Biochemist: One arginine stands out, the middle of three in a row on a helix of our target, an anti-sigma factor antagonist from Actinomadura. The binder is a nanobody, and both chains are numbered sequentially.

The target: MTSADRPAPPTGLSRERRPGATVVALRGELDMATAPALREALRIALRDPGALVVIDLADVTFCDASGLALLVGTRRRTEREGAAVVLAAPRPHLARLLEISGLDRYFSVHRTVEAAGLAGPGGGSAAA

The starting nanobody: EVQLVESGGGLVQAGGSLRLSCVASGITFDRIYMAWYRQPPGNERDWVATIIGGYTDYADSVKGRFTVSRDNAKNTLYLQMNSLEPEDTATYYCWDEDPDIWGQGTLVTVSS

This is the structural model for those sequences.
Amino acid sequence: MTSADRPAPPTGLSRERRPGATVVALRGELDMATAPALREALRIALRDPGALVVIDLADVTFCDASGLALLVGTRRRTEREGAAVVLAAPRPHLARLLEISGLDRYFSVHRTVEAAGLAGPGGGSAAA
Amino acid sequence: EVQLVESGGGLVQAGGSLRLSCVASGITFDRIYMAWYRQPPGNERDWVATIIGGYTDYADSVKGRFTVSRDNAKNTLYLQMNSLEPEDTATYYCWDEDPDIWGQGTLVTVSS
């Protein structure tokens, strides 16, 4: 279990259904200790996801390889059900990790949830 | 159904090398995510190495000695283990986050 040298926000998620999109906000640390519970919560939250899922990362304070794996697995599962998945608002550390891993070419990444929801996959293109 | 099968474990002297394989069936390796874990006797399962996208990462205890790689044509994940130490003795597992499955494990024993 990763030690918290500082108070960390509680790890969790919340979901909001919107016209044309489901928004899931992740919070806290995405790592080996938290990923199993988050995976199950994401599976439940993203049943019947509609056409677009936005993963809001604004409150994610830490992410390692296990956290990246959680995001990839979520995309795999959700796209098998016919919905596109986009990421929104990663903090600088996570944005850099996406870049280093090459996952910024795998995911459509947007600066805000609003931009992600309006543009769909690929930021500014007509979305499917 | 998805299955993972590890192989390549065995008995090796300290300082030696082994290469572990994990063959996946029922899924296509898409260059995204796989990981190796190990469970030393009497202990919890510990993360060893991850390959995700173009990114690899390693536990501090194995950096510089272990290398993860994959062969998409064979649906196989590899763990090259060099400079083995007795503390590397464990059952080694491969893992896929989706659908969250483990292989049966392959035992590595490193003798002094």
């Amino acid at each position: 279990m990763t030690s918290a040298d500082r108070p960390a926000p509680p790890t969790g998620l919340s979901r909001e259904r919107r016209p044309g999109a489901t928004v899931v906000a992740l919070r806290g640390e995405l790592d080996m200790a938290t990923a199993p519970a988050l995976r199950e919560a994401l599976r439940i939250a993203l049943r019947d996801p509609g056409a677009l899922v936005v993963i809001d990362l604004a409150d994610v304070t830490f992410c390692d390889a296990s956290g990246l794996a959680l995001l990839v697995g979520t995309r795999r599962r959700t796209e098998r059900e016919g919905a596109a998945v986009v990421l929104a608002a990663p903090r600088p550390h996570l944005a850099r990790l996406l870049e280093i891993s090459g996952l910024d070419r795998y995911f459509s990444v947007h600066r805000t949830v609003e931009a992600a929801g309006l543009a769909g996959p690929g930021g500014g293109s007509a979305a499917a | 159904e998805v299955q993972l099968v590890e192989s390549g474990g065995g008995l090796v002297q300290a300082g030696g090398s082994l290469r572990l394989s994990c063959v996946a069936s029922g899924i296509t390796f898409d260059r995204i995510y796989m990981a190796w874990y190990r469970q030393p006797p009497g202990n919890e399962r510990d993360w060893v190495a991850t390959i995700i996208g173009g990114y690899t990462d390693y536990a501090d205890s194995v950096k510089g000695r272990f290398t993860v790689s994959r062969d998409n044509a064979k649906n196989t994940l590899y763990l090259q283990m060099n400079s083995l130490e007795p503390e590397d003795t464990a059952t080694y597992y491969c893992w896929d986050e989706d659908p969250d499955i483990w292989g049966q494990g392959t035992l590595v024993t490193v003798s002094s």

Structural biologist: That arginine is the target's R76. Every structure and binding outcome here comes from computation, with nothing measured in an assay. The starting nanobody has no reliable pose, and it serves as the running best until a variant beats it.

Biochemist: P99Q changes the binder's CDR3, where the proline has no assignable contacts. Is it harmful or helpful?

Structural biologist: Harmful, the prediction suggests. The pose remains uncertain, so no contact explains why.

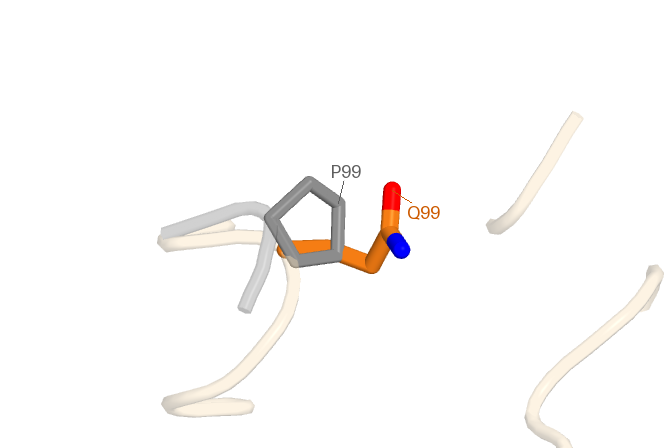
P99Q with the old binder laid onto the new pose and no target residue in range; close-ups show old side chains gray, new ones orange and target residues blue. Here and below, any dashes link polar atoms that lie close in one sampled model; some don't hold up in repeat predictions, and the text doesn't count them.

Biochemist: Could E97D, shortening an equally unplaced CDR3 acid, give a tighter hold?

Structural biologist: No, the predicted hold stays similar. The charge is preserved, the pose is still unresolved, and we keep the original.

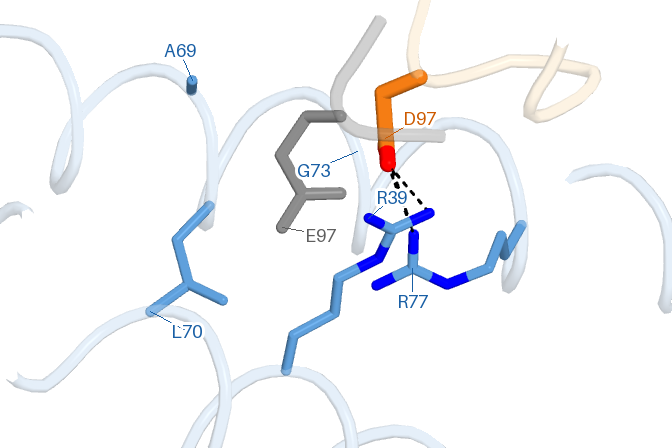
E97D with target residues R39, A69, L70, G73 and R77.

Biochemist: G54 in CDR2 has no known partner either. Tell me if G54R compromises binding.

Structural biologist: It doesn't; it strengthens predicted binding and becomes the running best. A pose emerges, with R54 resting against the target's S101 and hydrogen-bonding to it backbone to backbone. That may anchor CDR2, despite the like charge of the target's R105 nearby.

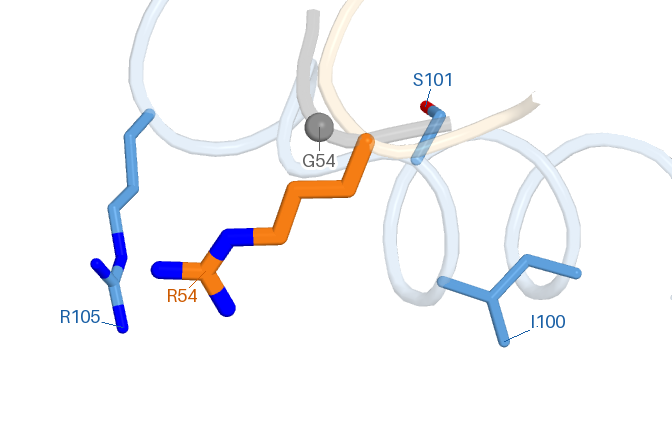
G54R with target residues I100, S101 and R105.

Biochemist: In that pose, P99 makes no lasting contact. Does P99Y weaken or strengthen binding?

Structural biologist: It weakens predicted binding greatly, and the pose becomes unreliable. Proline's rigidity may support the loop in this version of the binder, but that is a guess.

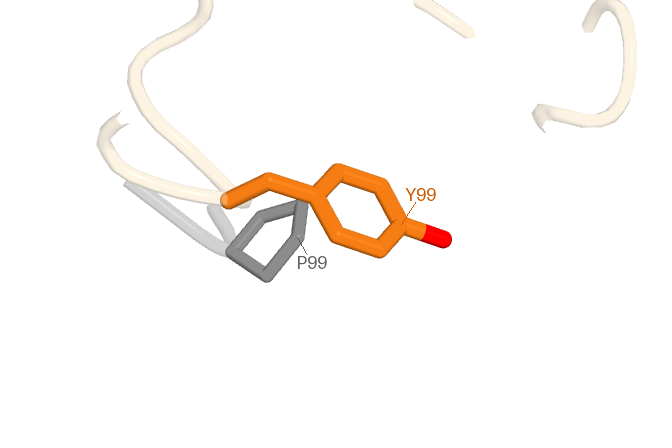
P99Y, with no target residue close enough to draw.

Biochemist: Next come R31L, I52V, D57E and P99Y together. Of the old residues, only I52 in CDR2 steadily touches the target, at A65, L68, A69 and L103. Is the association less stable?

Structural biologist: No, it is predicted to be more stable, and all four enter the running best. V52 keeps A65 and L68. E57 lies against the target's D64, despite their like charges, and hydrogen-bonds to the backbone of A65. Y99 grazes R76 and R80, while L31 in CDR1 finds no regular partner.

Elsewhere, the binder's D98 trades a backbone hydrogen bond to R76 for a salt bridge, D30 gains such a hydrogen bond, and E97 loses its bridge to R77. No single change can take the credit, though Y99 is evidently tolerable in this company.

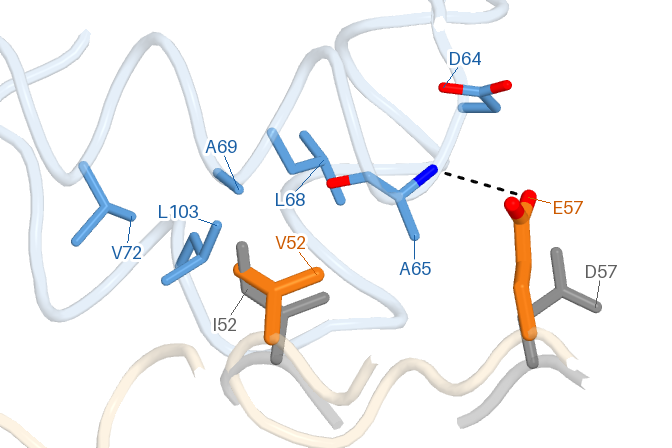
I52V and D57E with target residues D64, A65, L68, A69, V72 and L103.

Biochemist: The binder's E97 now forms a salt bridge with the target's R39. Is E97K harmful or helpful?

Structural biologist: Very harmful, by prediction, with no dependable pose left. Lysine removes the bridge and presumably brings a repelling positive charge toward the arginine.

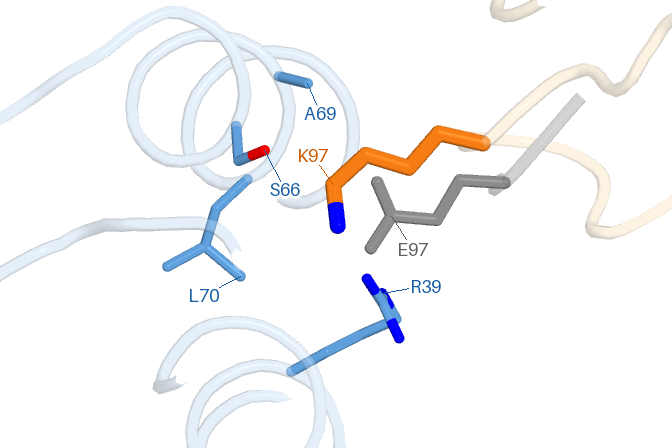
E97K laid onto the earlier pose, with target residues R39, S66, A69 and L70.

Biochemist: T50 in CDR2 sits against the target's A65. Could T50W tighten the hold?

Structural biologist: No, the modelled hold is looser. Tryptophan reaches A65, S66 and A69, but the binder's D30 loses a salt bridge to R76. The large ring may nudge the binder out of position, so touching more need not help.

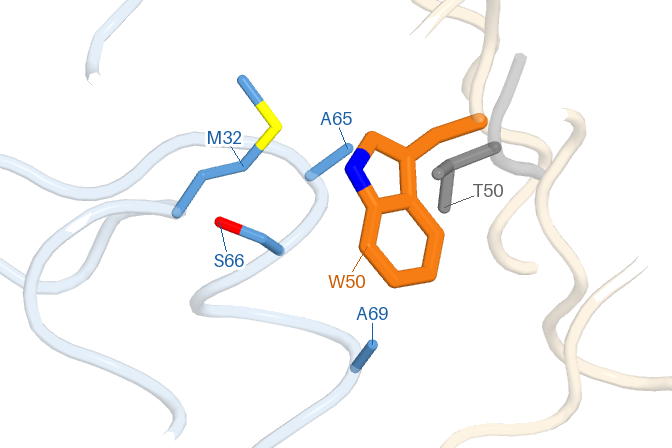
T50W with target residues M32, A65, S66 and A69.

Biochemist: Consider Y33Q, V52A, D96P and D98Y. Y33 in CDR1 covers the target's A69, V72, G73 and R76, and V52 meets A65 and L68. In CDR3, D96 pairs with R76, and D98 with R76, R77 and R80. Tell me if this compromises binding.

Structural biologist: Yes, predicted binding is badly compromised, and no trustworthy pose remains. Losing two acids that face an arginine cluster is a plausible cause, but the four changes can't be separated.

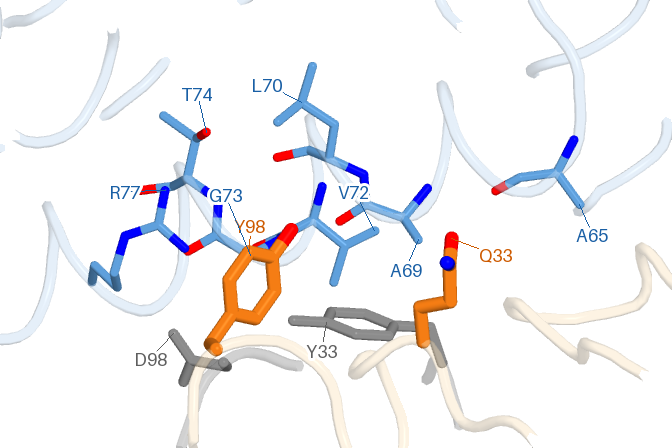
D98Y and Y33Q laid onto the earlier pose, with target residues including A69, V72, G73 and R77.

Biochemist: What about I27V, D30E, Y33R and D98E? I27 in CDR1 has no steady partner, D30 grips the target's R76 by salt bridge and backbone hydrogen bond, and Y33 and D98 sit as before. Do they weaken or strengthen binding?

Structural biologist: They weaken it in the model. V27 stays uninvolved, E30 only brushes R76 and Y106, and E98 bridges R76 and R80 but misses R77. R33 hydrogen-bonds to the backbone of A69 yet brings positive charge near R76. Longer acids may fit less well, or that repulsion may be responsible.

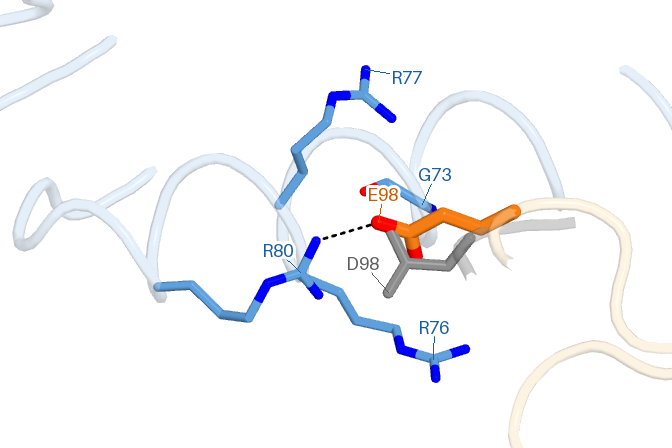
D98E with target residues G73, R76, R77 and R80.

Biochemist: Another variant combines I27D, Y33D, Y55R and D96N. Y55 in CDR2 nestles among the target's A65, L68, L97, I100 and S101, and the others sit as described. Is the association less stable?

Structural biologist: Yes, far less stable by prediction, without a credible pose. Arginine seems ill suited to that mostly hydrophobic patch, and N96 gives up the charge that paired with R76, though neither effect is isolated.

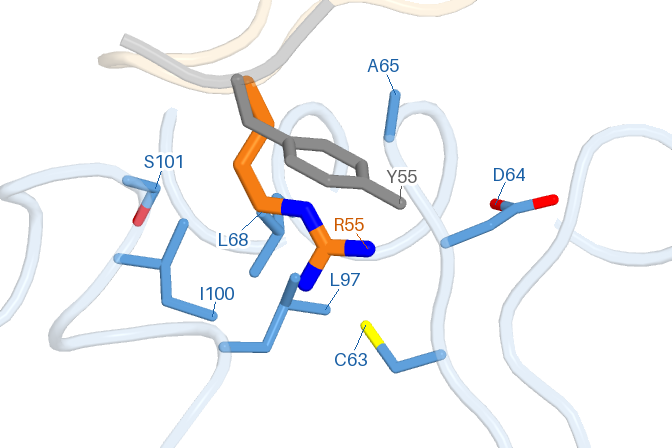
Y55R laid onto the earlier pose, with target residues including A65, L68, L97, I100 and S101.

Biochemist: G53 in CDR2 just skims the target's S101. Is G53R harmful or helpful?

Structural biologist: Harmful, apparently, in the model. R53 hydrogen-bonds to the backbone of S101 and also touches G102 and L103, but it approaches the positive R105. The binder's R54 loses its packing on S101, and D30 its bridge to R76. A second arginine probably crowds the first.

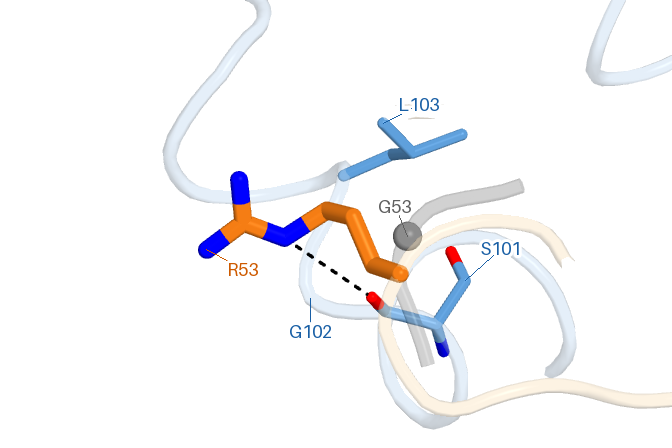
G53R with target residues S101, G102 and L103.

Biochemist: Y33 still spans the target's A69, V72, G73 and R76. Could Y33K alone give a tighter hold?

Structural biologist: No, a looser one is predicted. Lysine hydrogen-bonds to S66 but retains only A69 of those partners, and the binder's I32 leaves the target's Y106. A long, charged chain seems a poor match for this largely nonpolar stretch of helix.

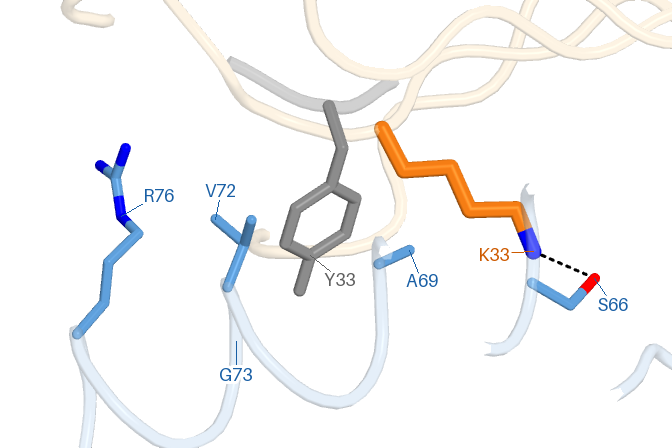
Y33K with target residues S66, A69, V72, G73 and R76.

Biochemist: Back to E97 and its bridge to the target's R39. Tell me if E97Y compromises binding.

Structural biologist: Yes, severely, according to the prediction, and the pose is no longer secure. Both lysine and neutral tyrosine cost a great deal here, so the negative charge itself probably matters.

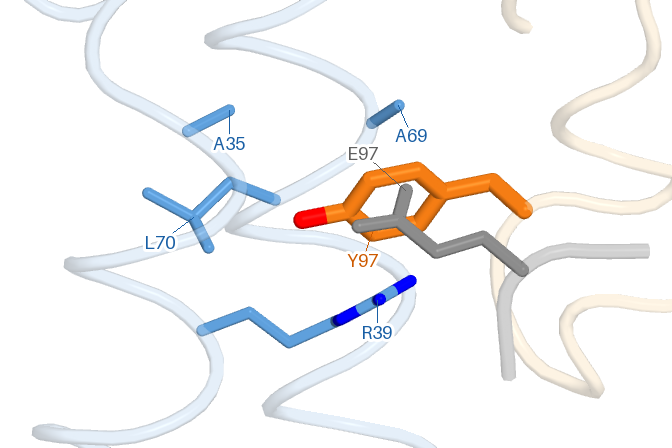
E97Y with target residues A35, R39, A69 and L70.

Biochemist: Y33G removes the ring lying across the target's A69, V72, G73 and R76. Does it weaken or strengthen binding?

Structural biologist: It strengthens predicted binding greatly, giving a new running best. G33 hardly meets A69, but CDR1's contacts rearrange. The binder's L31 now packs against L103 and Y106, and T28 gains a backbone hydrogen bond to R76, while D30 loses its own and I32 leaves Y106. I infer that glycine's small size or flexibility lets the loop settle, which none of the other replacements here would offer.

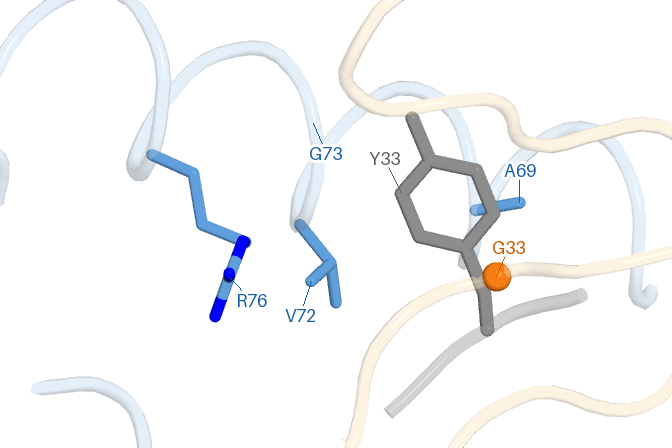
Y33G with target residues A69, V72, G73 and R76.

Biochemist: V52 now touches the target's A65, L68 and A69. Does V52I, restoring the original residue, make the association less stable?

Structural biologist: Yes, the computed association is less stable. Isoleucine adds a contact with V72, but the binder's R54 stops packing against S101. One extra carbon may be enough to displace CDR2.

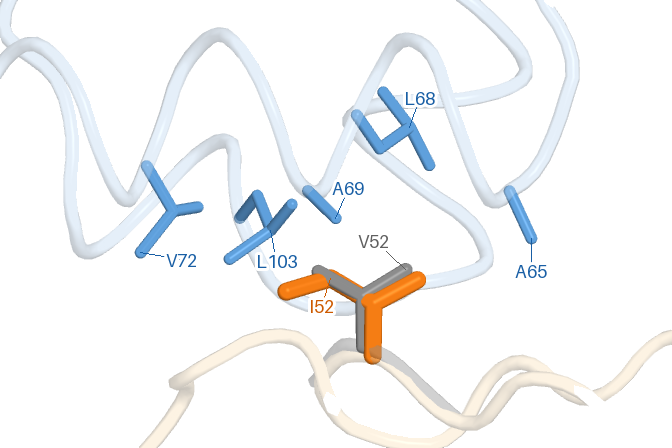
V52I with target residues A65, L68, A69, V72 and L103.

Biochemist: I32 in CDR1 leans on the target's R76. Is I32K harmful or helpful?

Structural biologist: Helpful, the prediction says, and it joins the running best. K32 still lies against R76, now placing two positive charges close together. The contacts don't explain this gain.

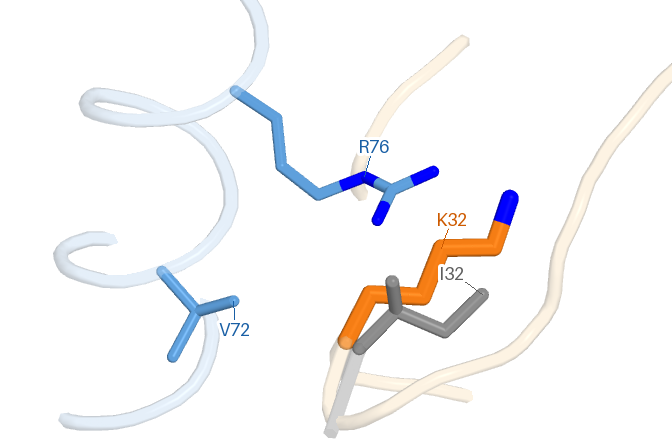
I32K with target residues V72 and R76.

Biochemist: Y99 rests on the target's R80 and hydrogen-bonds to it. Could Y99F tighten the hold?

Structural biologist: No, the predicted hold is about the same. Phenylalanine keeps the packing without the hydrogen bond, suggesting that the hydroxyl contributes little. The tyrosine stays.

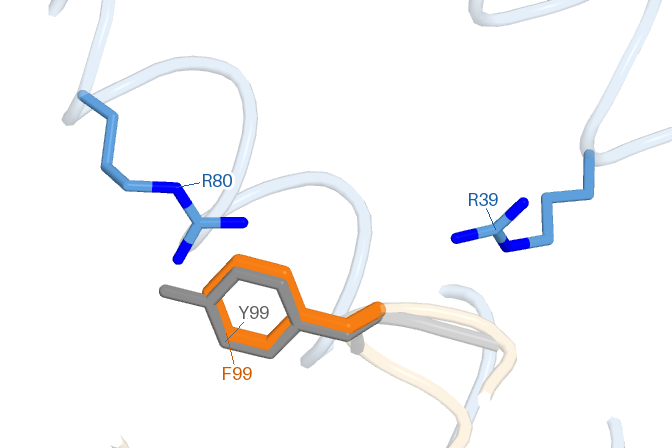
Y99F with target residues R39 and R80.

Biochemist: Which design is best overall?

Structural biologist: The one carrying R31L, I32K, Y33G, I52V, G54R, D57E and P99Y. It has a confident modelled interface and is predicted to bind far better than the start.

Its sequence: EVQLVESGGGLVQAGGSLRLSCVASGITFDLKGMAWYRQPPGNERDWVATIVGRYTEYADSVKGRFTVSRDNAKNTLYLQMNSLEPEDTATYYCWDEDYDIWGQGTLVTVSS

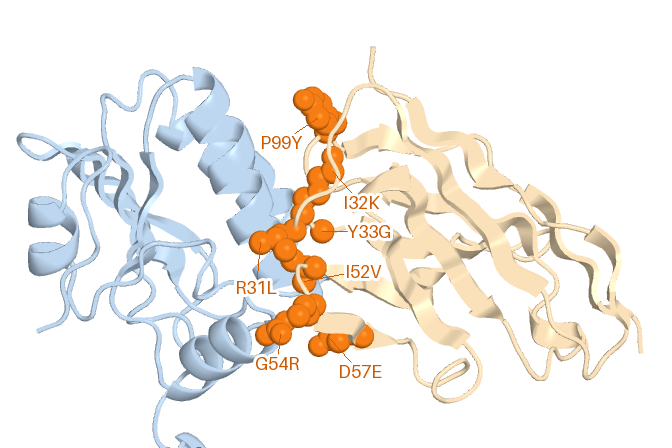
The final complex, with the target pale blue, the binder pale orange and side chains that differ from the start as orange spheres.

Biochemist: So what does this target want from a binder?

Structural biologist: The predictions favor an acidic CDR3 facing its arginines. The binder's E97 pairs with R39 and R77, D98 with R76, R77 and R80, and D100 with R39, while an aromatic ring at 99 rests on R80.

They also favor modest side chains against the target's helix around A65, L68 and A69, namely the binder's T50 and V52, with Y55 reaching the hydrophobic L97 and I100. At the edges, the binder's R54 holds the backbone of S101, E57 that of A65, and framework W47 touches M32. In CDR1, glycine is preferred at 33, with L31 against the target's L103 and Y106, and T28 and K32 beside R76.

The predictions argue against removing the acid at binder position 97, adding bulk at 50 or 52, and placing a long positive side chain at 33 or 53. Extra contacts at one position repeatedly come with lost contacts at another, so the favored side chain is one that lets the rest of the interface stay seated.